Binder edits against a phasin family protein, trial by trial

The target is a phasin family protein from the bacterium Alkalilimnicola, possibly one domain of it, and the binder is a 78-residue minibinder.

Target sequence: MVANPTLRSVSMYQDQLKNVTKQLADATAPAKQLGALMVENLEKLSAFQLETAKSCAELNLQQLRAALEVRDAKSLQAFVSQQQKVAGELNEKLSADVKTLSGLGEKFGSELQKITKDSLARAGKAA
Starting binder: SSDDEEIEEAIEALKEAKERLKSMVSALSELKEKFDDDDDDDDGGGFMGAVIKKILKEIKKRFEINIFIFDLVIEIVA

Predicted complex (target, then binder):
């Protein structure tokens, strides 16, 4: 359970972001292209964070209302059945969210490689 | 009575579901810890890592609140 490969992909995305930051500091690539890439990724991540927070808040309130209706064995069994359904939906949502983050990381890595390659070609021409 | 037996079964189902949620919280905590040793940098990568960490924290908090709700229901019926 701890060794979820999809969660490891999110960790690799963080490593790529750290590397871009070092390249900006070292001026090894055009700062304008790297800056645009960083802004674009921040926009995507920020939108994703807001939607996640909204979804979680809505579901938390729904769950709390359901819990407050539990009074006897019948309503308790209804609550348990609902929670199994909700757990499935949450697992699907988590899997989709981590895959979205992994996809952003793969695209970011590809675009970073392109910027690095173009920078080396430009440096060769300027010499 | 049969109602008591049904309540006991439901409580055990919630406890099993709670243990699965706890495992997910632990996995997310381990992933979050991998970002903590990279927070000392003042460059732009630190800010994006902070946003990813916040996303993971929100997901983890969702599971933690679900655990709290299960404990509340168990307490109500016990």
């Amino acid at each position: 359970m701890v060794a979820n490969p999809t969660l490891r992909s999110v960790s690799m995305y963080q490593d790529q972001l750290k590397n871009v930051t070092k390249q900006l500091a070292d001026a090894t690539a055009p700062a304008k292209q790297l800056g645009a890439l960083m802004v674009e990724n921040l926009e995507k991540l920020s939108a994703f964070q807001l939607e996640t927070a909204k979804s979680c808040a809505e579901l938390n309130l729904q769950q709390l209302r359901a819990a407050l209706e539990v009074r006897d064995a019948k309503s308790l069994q209804a609550f348990v059945s609902q929670q199994q359904k909700v757990a499935g939906e949450l697992n699907e949502k988590l899997s989709a969210d981590v895959k979205t983050l992994s996809g952003l990381g793969e695209k970011f890595g590809s675009e970073l490689q392109k910027i690095t390659k173009d920078s080396l070609a430009r440096a060769g021409k300027a010499a | 009575s049969s109602d008591d037996e049904e309540i006991e079964e439901a409580i055990e189902a919630l406890k099993e579901a709670k243990e699965r949620l706890k495992s997910m919280v632990s996995a997310l905590s381990e992933l979050k810890e991998k970002f903590d040793d990279d927070d000392d940098d003042d460059d732009g990568g630190g800010f994006m890592g902070a946003v990813i960490k916040k996303i993971l924290k929100e997901i983890k908090k969702r599971f933690e609140i679900n655990i709290f709700i299960f404990d509340l229901v168990i307490e109500i019926v016990a």

The structures here are models, and whether each edit helped or hurt binding is likewise a computed prediction that no experiment has checked.

1. The first mutant carried one edit to the starting binder, V77M, near the end of the binder's helix 2. It was superior by the score and became the template. V77 had touched only L76 of the target. M77 kept that contact and added V70, R71 and D72, in the loop between the target's helices. Methionine is longer than valine and still nonpolar, so the likely gain is reach: more of the target's surface covered without bringing in a charge. A few contacts shifted elsewhere, including a lost backbone H-bond from the binder's E6 to the target's Q77, but the predicted effect was still positive overall.

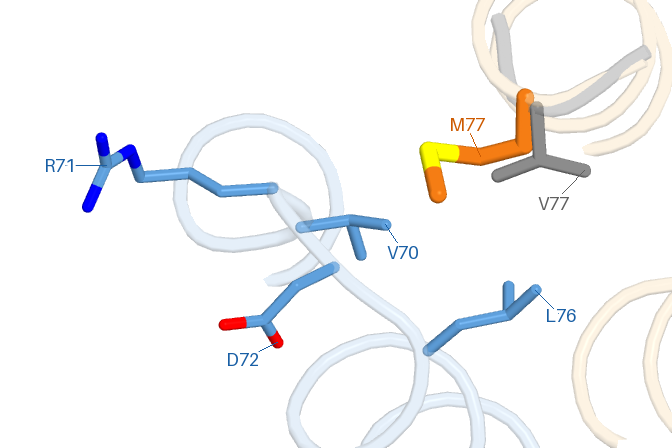
V77M, with the old side chain in gray, the new one in orange and the target's V70, R71, D72 and L76 in blue. In every panel, a dashed line is a polar contact in that particular model; the text goes by what most predictions agree on, which may be fewer bonds.

2. The next mutant combined F47W + F63H + M77S, all on helix 2. Predicted binding was far weaker, so the template stayed as it was. W47 held the target's M38 and L42 and added N41, and H63 still reached L90, as F63 had. The clear local loss was at 77, where serine made only marginal contact with V70 and L76 and none with R71 or D72. Serine is short and polar, which probably cost nonpolar cover there. The three edits came together, though, so the drop can't be pinned on any one of them.

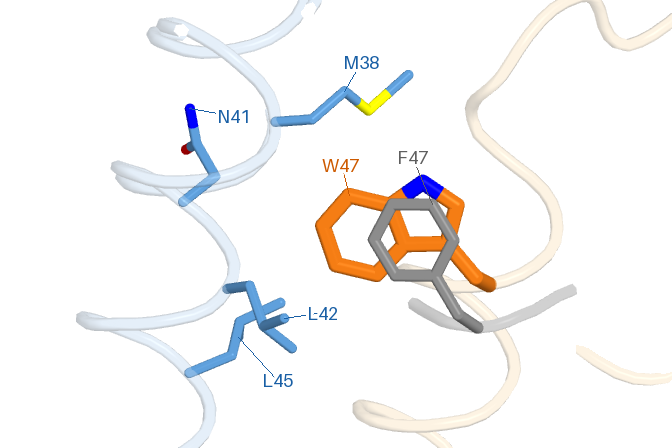
F47W beside the target's M38, N41, L42 and L45.

3. This mutant took the template and added I7A + R62Q + M77L. Its predicted affinity fell a long way, and it was not carried forward. In the template, I7 on helix 1 sat against the target's A73 and L76, R62 on helix 2 touched C56 and made a backbone H-bond to N60, and M77 covered V70, R71, D72 and L76. The mutant's own interface could not be modelled reliably, so there are no new contacts to compare. Alanine is much smaller than isoleucine, and lost nonpolar cover at position 7 is one plausible contributor among the three edits.

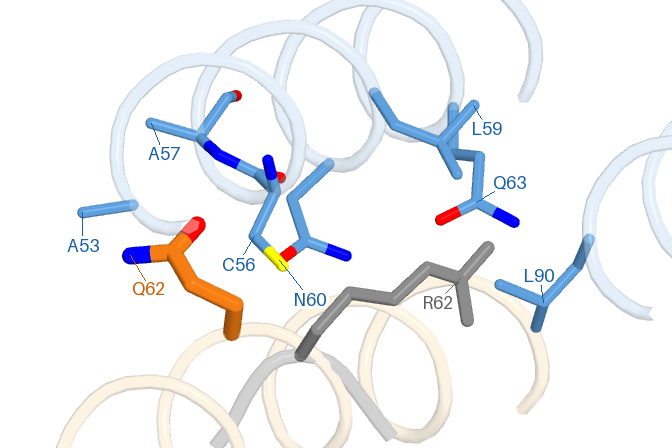
R62Q laid onto the earlier design's pose, with the target's A53, C56, A57, L59, N60, Q63 and L90.

4. Here the edits were L14Q + K54L + M77R. The mutant was far inferior by the score, and the template was kept. L14, midway along helix 1, had rested on the target's F79 and V80, K54 on helix 2 had touched Q49, and M77 had its four contacts around the loop. Again the model gave no dependable placement for the new side chains. L14Q puts a polar group where a nonpolar one had faced F79 and V80, which may well be unfavorable, but M77R and K54L changed at the same time and the trial doesn't separate them.

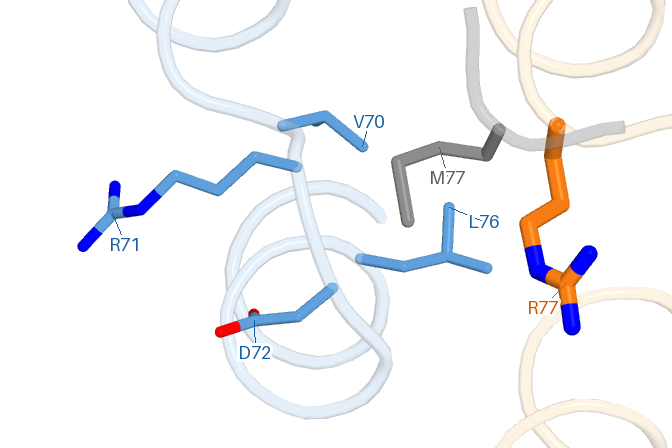
M77R near the target's V70, R71, D72 and L76.

5. The single edit R62K, on helix 2, was tested next. Predicted binding was weaker, so arginine stayed in the template. This is a conservative swap, since both side chains are long and positively charged. K62 kept the contact with the target's C56 and added L59 and L90, while the binder's F63 picked up L94. What disappeared was the backbone H-bond from residue 62 to N60. On paper the mutant touches more of the target than before, so the contacts don't give a convincing explanation for the decline.

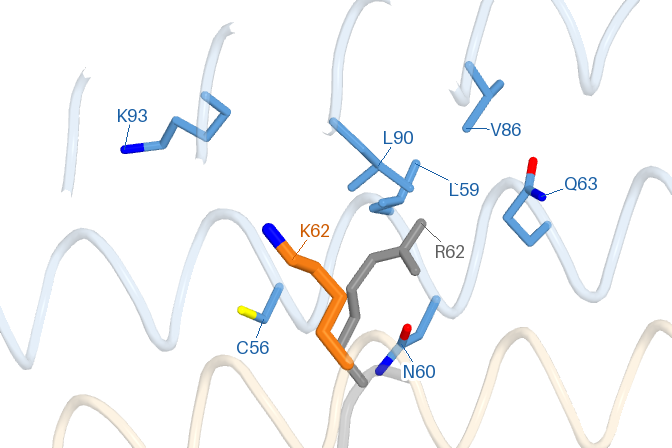
R62K among the target's C56, L59, N60, Q63, V86, L90 and K93.

6. This mutant carried A17T + E30A + F35V, all on helix 1. It was superior by the score and became the new template. A17 had no steady contact with the target, whereas T17 rested on Q83, and the binder's L14 gained Q83 as well. Positions 30 and 35 had no steady target contact before or after. The extra contact at Q83 may be part of the gain, since threonine is larger than alanine and can also interact with polar groups. The other two edits could matter through the binder itself, and nothing here divides the credit.

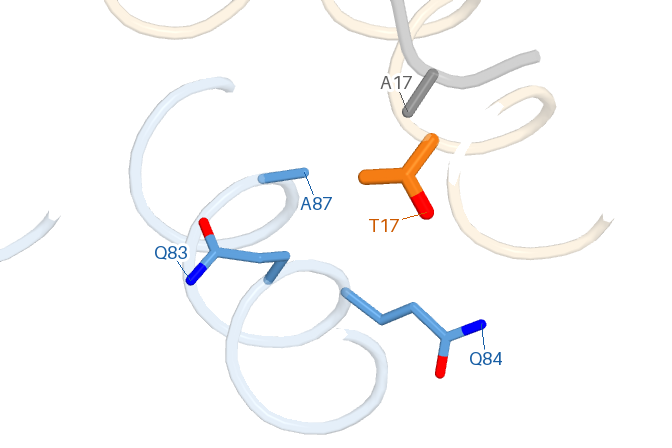
A17T beside the target's Q83, Q84 and A87.

7. Next came I59Y + F63V + V73Y, three edits on helix 2. The predicted effect was strongly negative, and the template did not change. Before the edits, I59 touched the target's T52, F63 lay against L90, and V73 lay against F79. No trustworthy interface came out of the modelling for this mutant, so what the new side chains do is unknown. The edits alter size in both directions, with more bulk at 59 and 73 and less at 63. A poorer fit is a reasonable guess, but the trial can't say at which position.

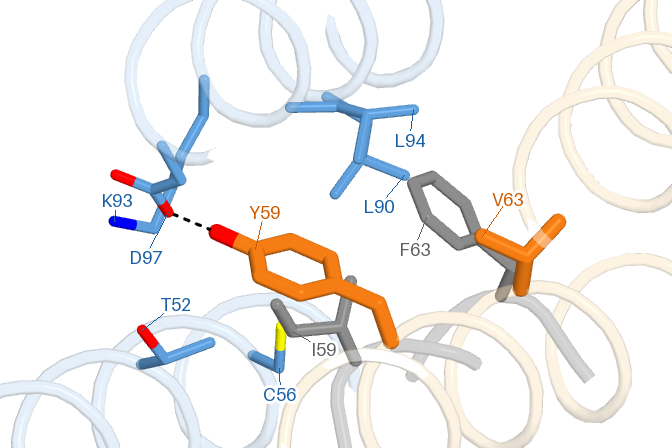
I59Y and F63V with the target's T52, C56, L90, K93, L94 and D97.

8. The edit A13E, on helix 1, was made alone. Predicted affinity was essentially unchanged, and the template was retained. A13 had only grazed the target's V80 and Q84, and E13 did the same. Adding a negative charge and a longer side chain therefore produced no new firm contact. The simplest reading is that position 13 lies at the margin of the interface, where a change of side chain has little to act on.

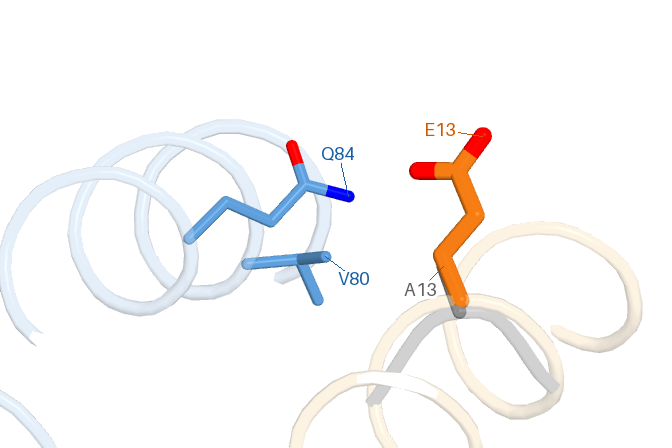
A13E near the target's V80 and Q84.

9. This mutant combined L28I + G45L + M77S. By the score it was level with the template, which was kept. I28, on helix 1, held the same target residue as L28 had, L94. At the start of helix 2, G45 had no steady contact, while L45 now lay against the target's F108. At 77, serine gave up firm contact with V70, D72 and L76, and contacts from T17 to Q83 and from I59 to T52 also went. The new nonpolar contact at F108 may have offset those losses, but with the edits combined that remains a guess.

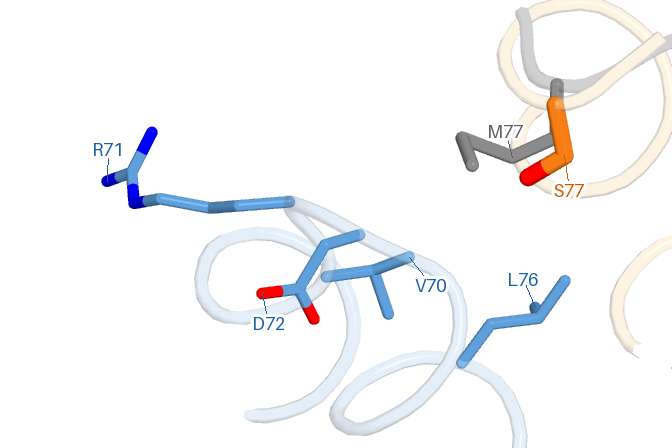
M77S and the target's V70, R71, D72 and L76.

10. The edits here were I7V + I65L + F70A. Predicted binding was far weaker, and the template stood. V7, on helix 1, kept the target's A73 but lost L76, and L65, on helix 2, still touched N60 as I65 had. The largest local change was at 70: F70 had covered F79 and Q83, and A70 only brushed Q83. Removing an aromatic ring there probably uncovers nonpolar surface on F79. The binder's N66 gained H-bonds to N60 and Q83, yet the mutant as a whole still fell well behind.

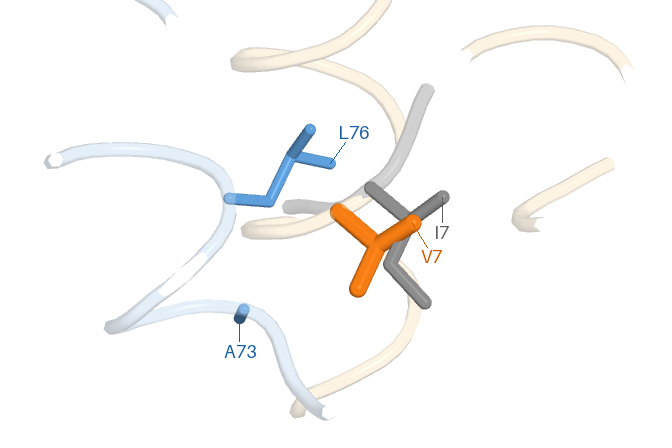
I7V with the target's A73 and L76.

11. F47I, near the start of helix 2, was tried as a single edit. The score showed no real difference, and phenylalanine stayed in the template. F47 had touched the target's M38 and L42, and I47 touched the same pair. Both side chains are nonpolar and fairly large, so the position seems to accept either one, and an aromatic ring doesn't appear to be required.

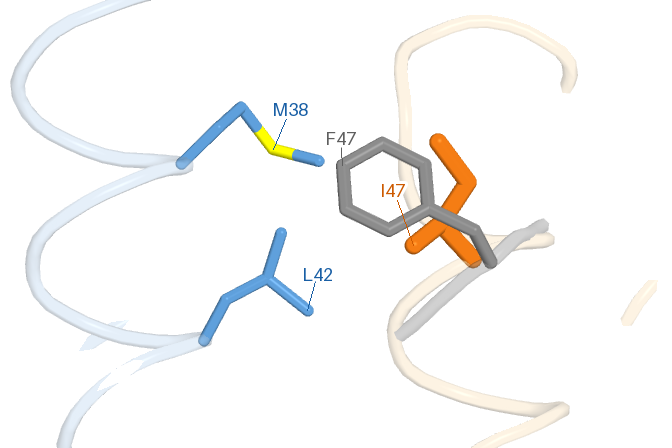
F47I against the target's M38 and L42.

12. The next mutant carried E6A + N66H + V73L. It was far inferior by the score, and the template was unchanged. Position 6, on helix 1, made only marginal contact with the target's A73 and Q77 either way. On helix 2, H66 kept the H-bond to Q63, added one to Q83 and also touched L59 and L90, while L73 kept F79 and gained V70. Those are local gains. Against them, L14 and T17 lost Q83, and F47 lost M38. The listed contacts don't account for so large a drop.

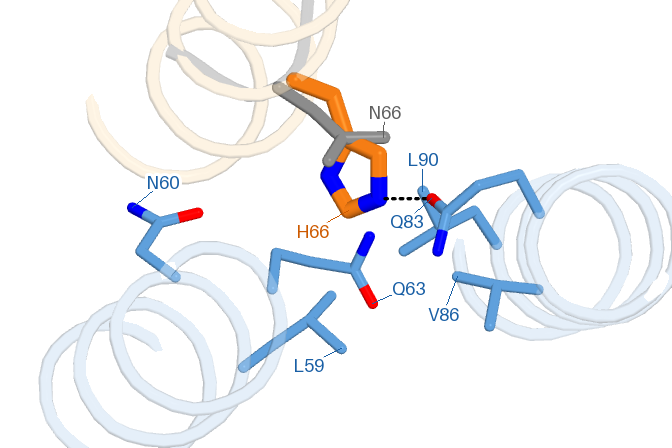
N66H among the target's L59, N60, Q63, Q83, V86 and L90.

13. This mutant had T17R + F63L + I65V. Its predicted affinity fell, though less drastically than in several earlier trials, and it was not adopted. R17, on helix 1, held the target's Q83 and added Q84. On helix 2, L63 still touched L90 and V65 still touched N60. Elsewhere on helix 1, L14 lost Q83, and M24 lost N91 and L94. The edits at 63 and 65 both trim nonpolar side chains, so looser packing is possible, but the longer, charged R17 arrived in the same mutant.

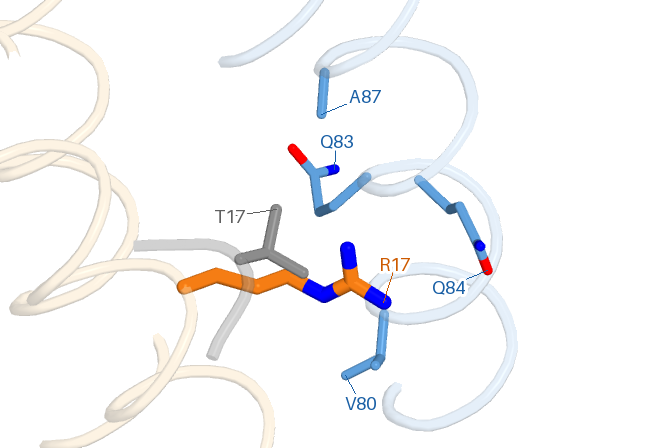
T17R with the target's V80, Q83, Q84 and A87.

14. Here the edits were L14I + E58K + F70W. The predicted effect was strongly negative, and the template was kept. I14 held the target's F79 and V80 but lost Q83. W70 kept both of F70's contacts, F79 and Q83, and added an H-bond to Q83. At 58, on helix 2, glutamate's contact with A53 gave way to marginal touches on Q49, A53 and C56. T17, F47 and I59 each lost a contact too. Tryptophan's extra bulk may have disturbed the packing around it, but that is only an inference from a three-edit mutant.

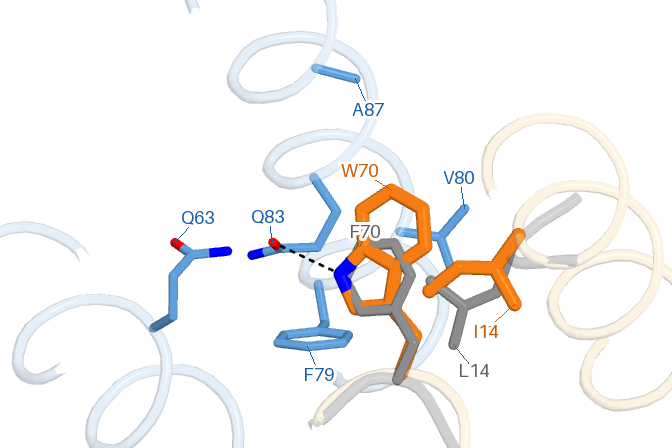
F70W and L14I beside the target's Q63, F79, V80, Q83 and A87.

15. F63Q + I65V + M77Q, all on helix 2, were made together. Predicted binding was much weaker, and the template remained. F63 had lain against the target's L90, which Q63 barely reached. V65 kept N60. Q77 held only L76, losing V70 and D72. Two nonpolar side chains became polar ones facing a largely nonpolar part of the target, which is a likely reason for the decline, although the share of each edit is unknown.

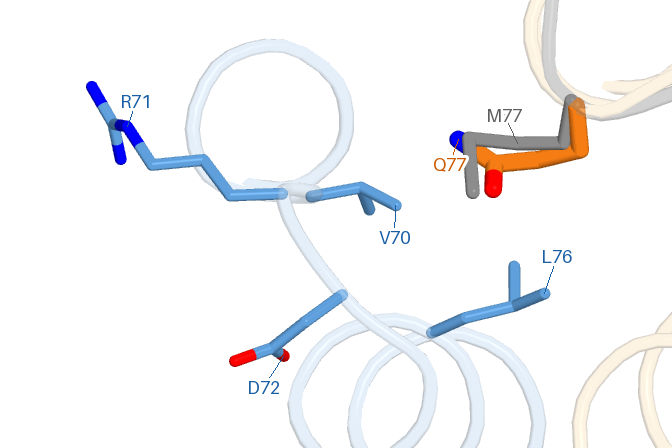
M77Q near the target's V70, R71, D72 and L76.

16. I52V, a single edit on helix 2, followed. The mutant scored about the same as the template, which was kept. V52 touched the target's L45 just as I52 had, and the binder's K54 picked up Q49. Valine is slightly smaller than isoleucine but equally nonpolar, so the small trim seems to be tolerated here.

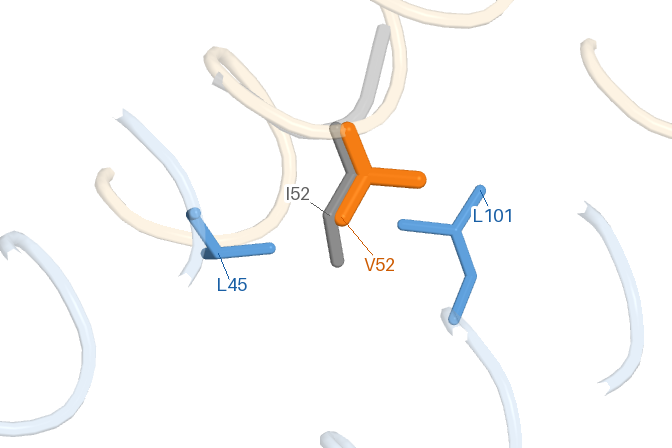
I52V with the target's L45 and L101.

17. This mutant combined E6D + M24S + F63W. It was far inferior by the score and was not carried forward. D6 made the same marginal contact with the target's A73 and Q77 as E6 had. M24, on helix 1, had covered L90, N91 and L94; S24 kept only an H-bond to N91. W63, on helix 2, held L90 and added N91 and L94. The likeliest weakness is the nonpolar cover lost with M24, which the larger ring at 63 did not evidently make up for.

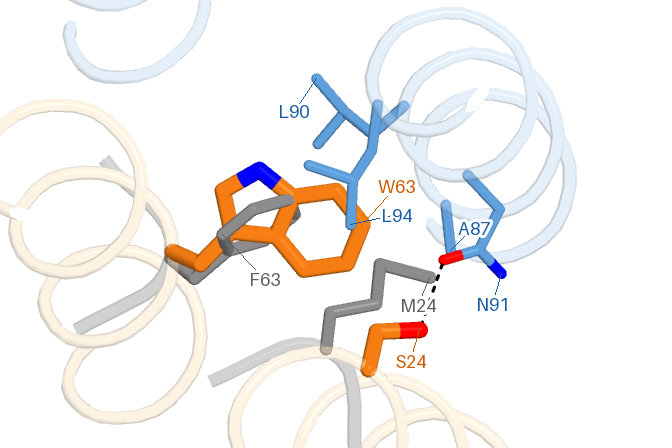
M24S and F63W among the target's A87, L90, N91 and L94.

18. The edits were V51K + R62N + I76R, all on helix 2. The mutant was superior by the score and replaced the template. V51 had touched the target's L45; K51 kept it, added S46 and made an H-bond to Q49. R76, where isoleucine had no steady contact, made side-chain H-bonds to the backbone of A67 and V70. N62 kept C56 but lost L59. The new polar contacts at 51 and 76 may explain the gain, but the edits were not tested apart, so R62N could have helped, hurt or done nothing.

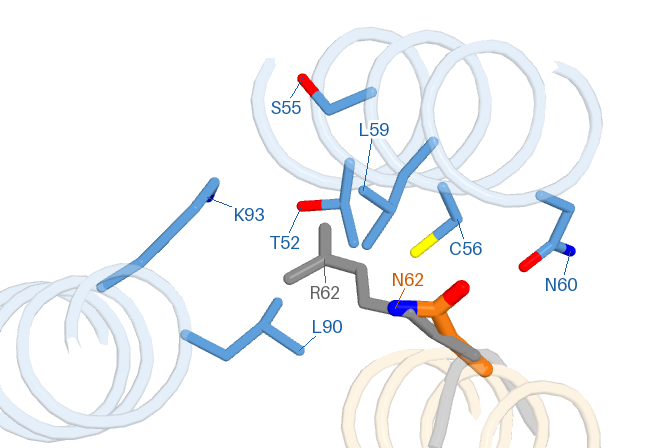
R62N with the target's T52, S55, C56, L59, N60, L90 and K93.

That last mutant is the best design overall, and it is predicted to bind far more strongly than the starting binder. It carries A17T + E30A + F35V + V51K + R62N + I76R + V77M.

Final binder: SSDDEEIEEAIEALKETKERLKSMVSALSALKEKVDDDDDDDDGGGFMGAKIKKILKEIKKNFEINIFIFDLVIERMA

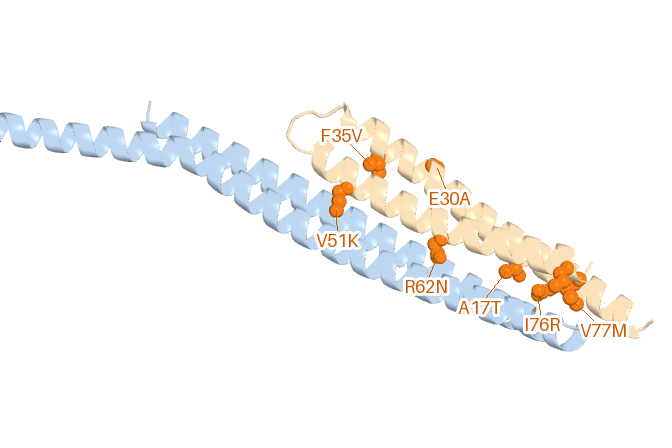
The whole final complex, with the target in pale blue, the binder in pale orange and the side chains that differ from the start as orange spheres.

What this target wants from a binder, as far as the predictions go, is two helices with a mostly nonpolar face. On helix 1, I7, L14, M24 and L28 cover the target's A73, L76, F79, V80, L90 and L94. On helix 2, F47, M48, I52 and I55 cover the stretch from M38 to Q49 along with L101 and F108, while F63, F70, V73 and M77 cover L90, L94, F79 and the V70 to D72 loop.

The predictions favor keeping F63 and F70: every mutant that changed either one lost ground, though always alongside other edits. The same caution applies to I7, L14, M24 and V73. At position 77, methionine has the clearest support, because V77M was predicted to help by itself, although one mutant with serine there held level when L28I and G45L came with it. Positions 47 and 52 appear more forgiving, since F47I and I52V changed little when made alone.

Polar side chains look most useful at the edges and where they can meet polar groups, as K51, R76 and T17 do in the final model. Position 62 is harder to read: lysine alone was worse, while asparagine came in with a winning set. The main things to avoid are small or polar replacements at the nonpolar contacts and, more tentatively, extra bulk in places that are already packed.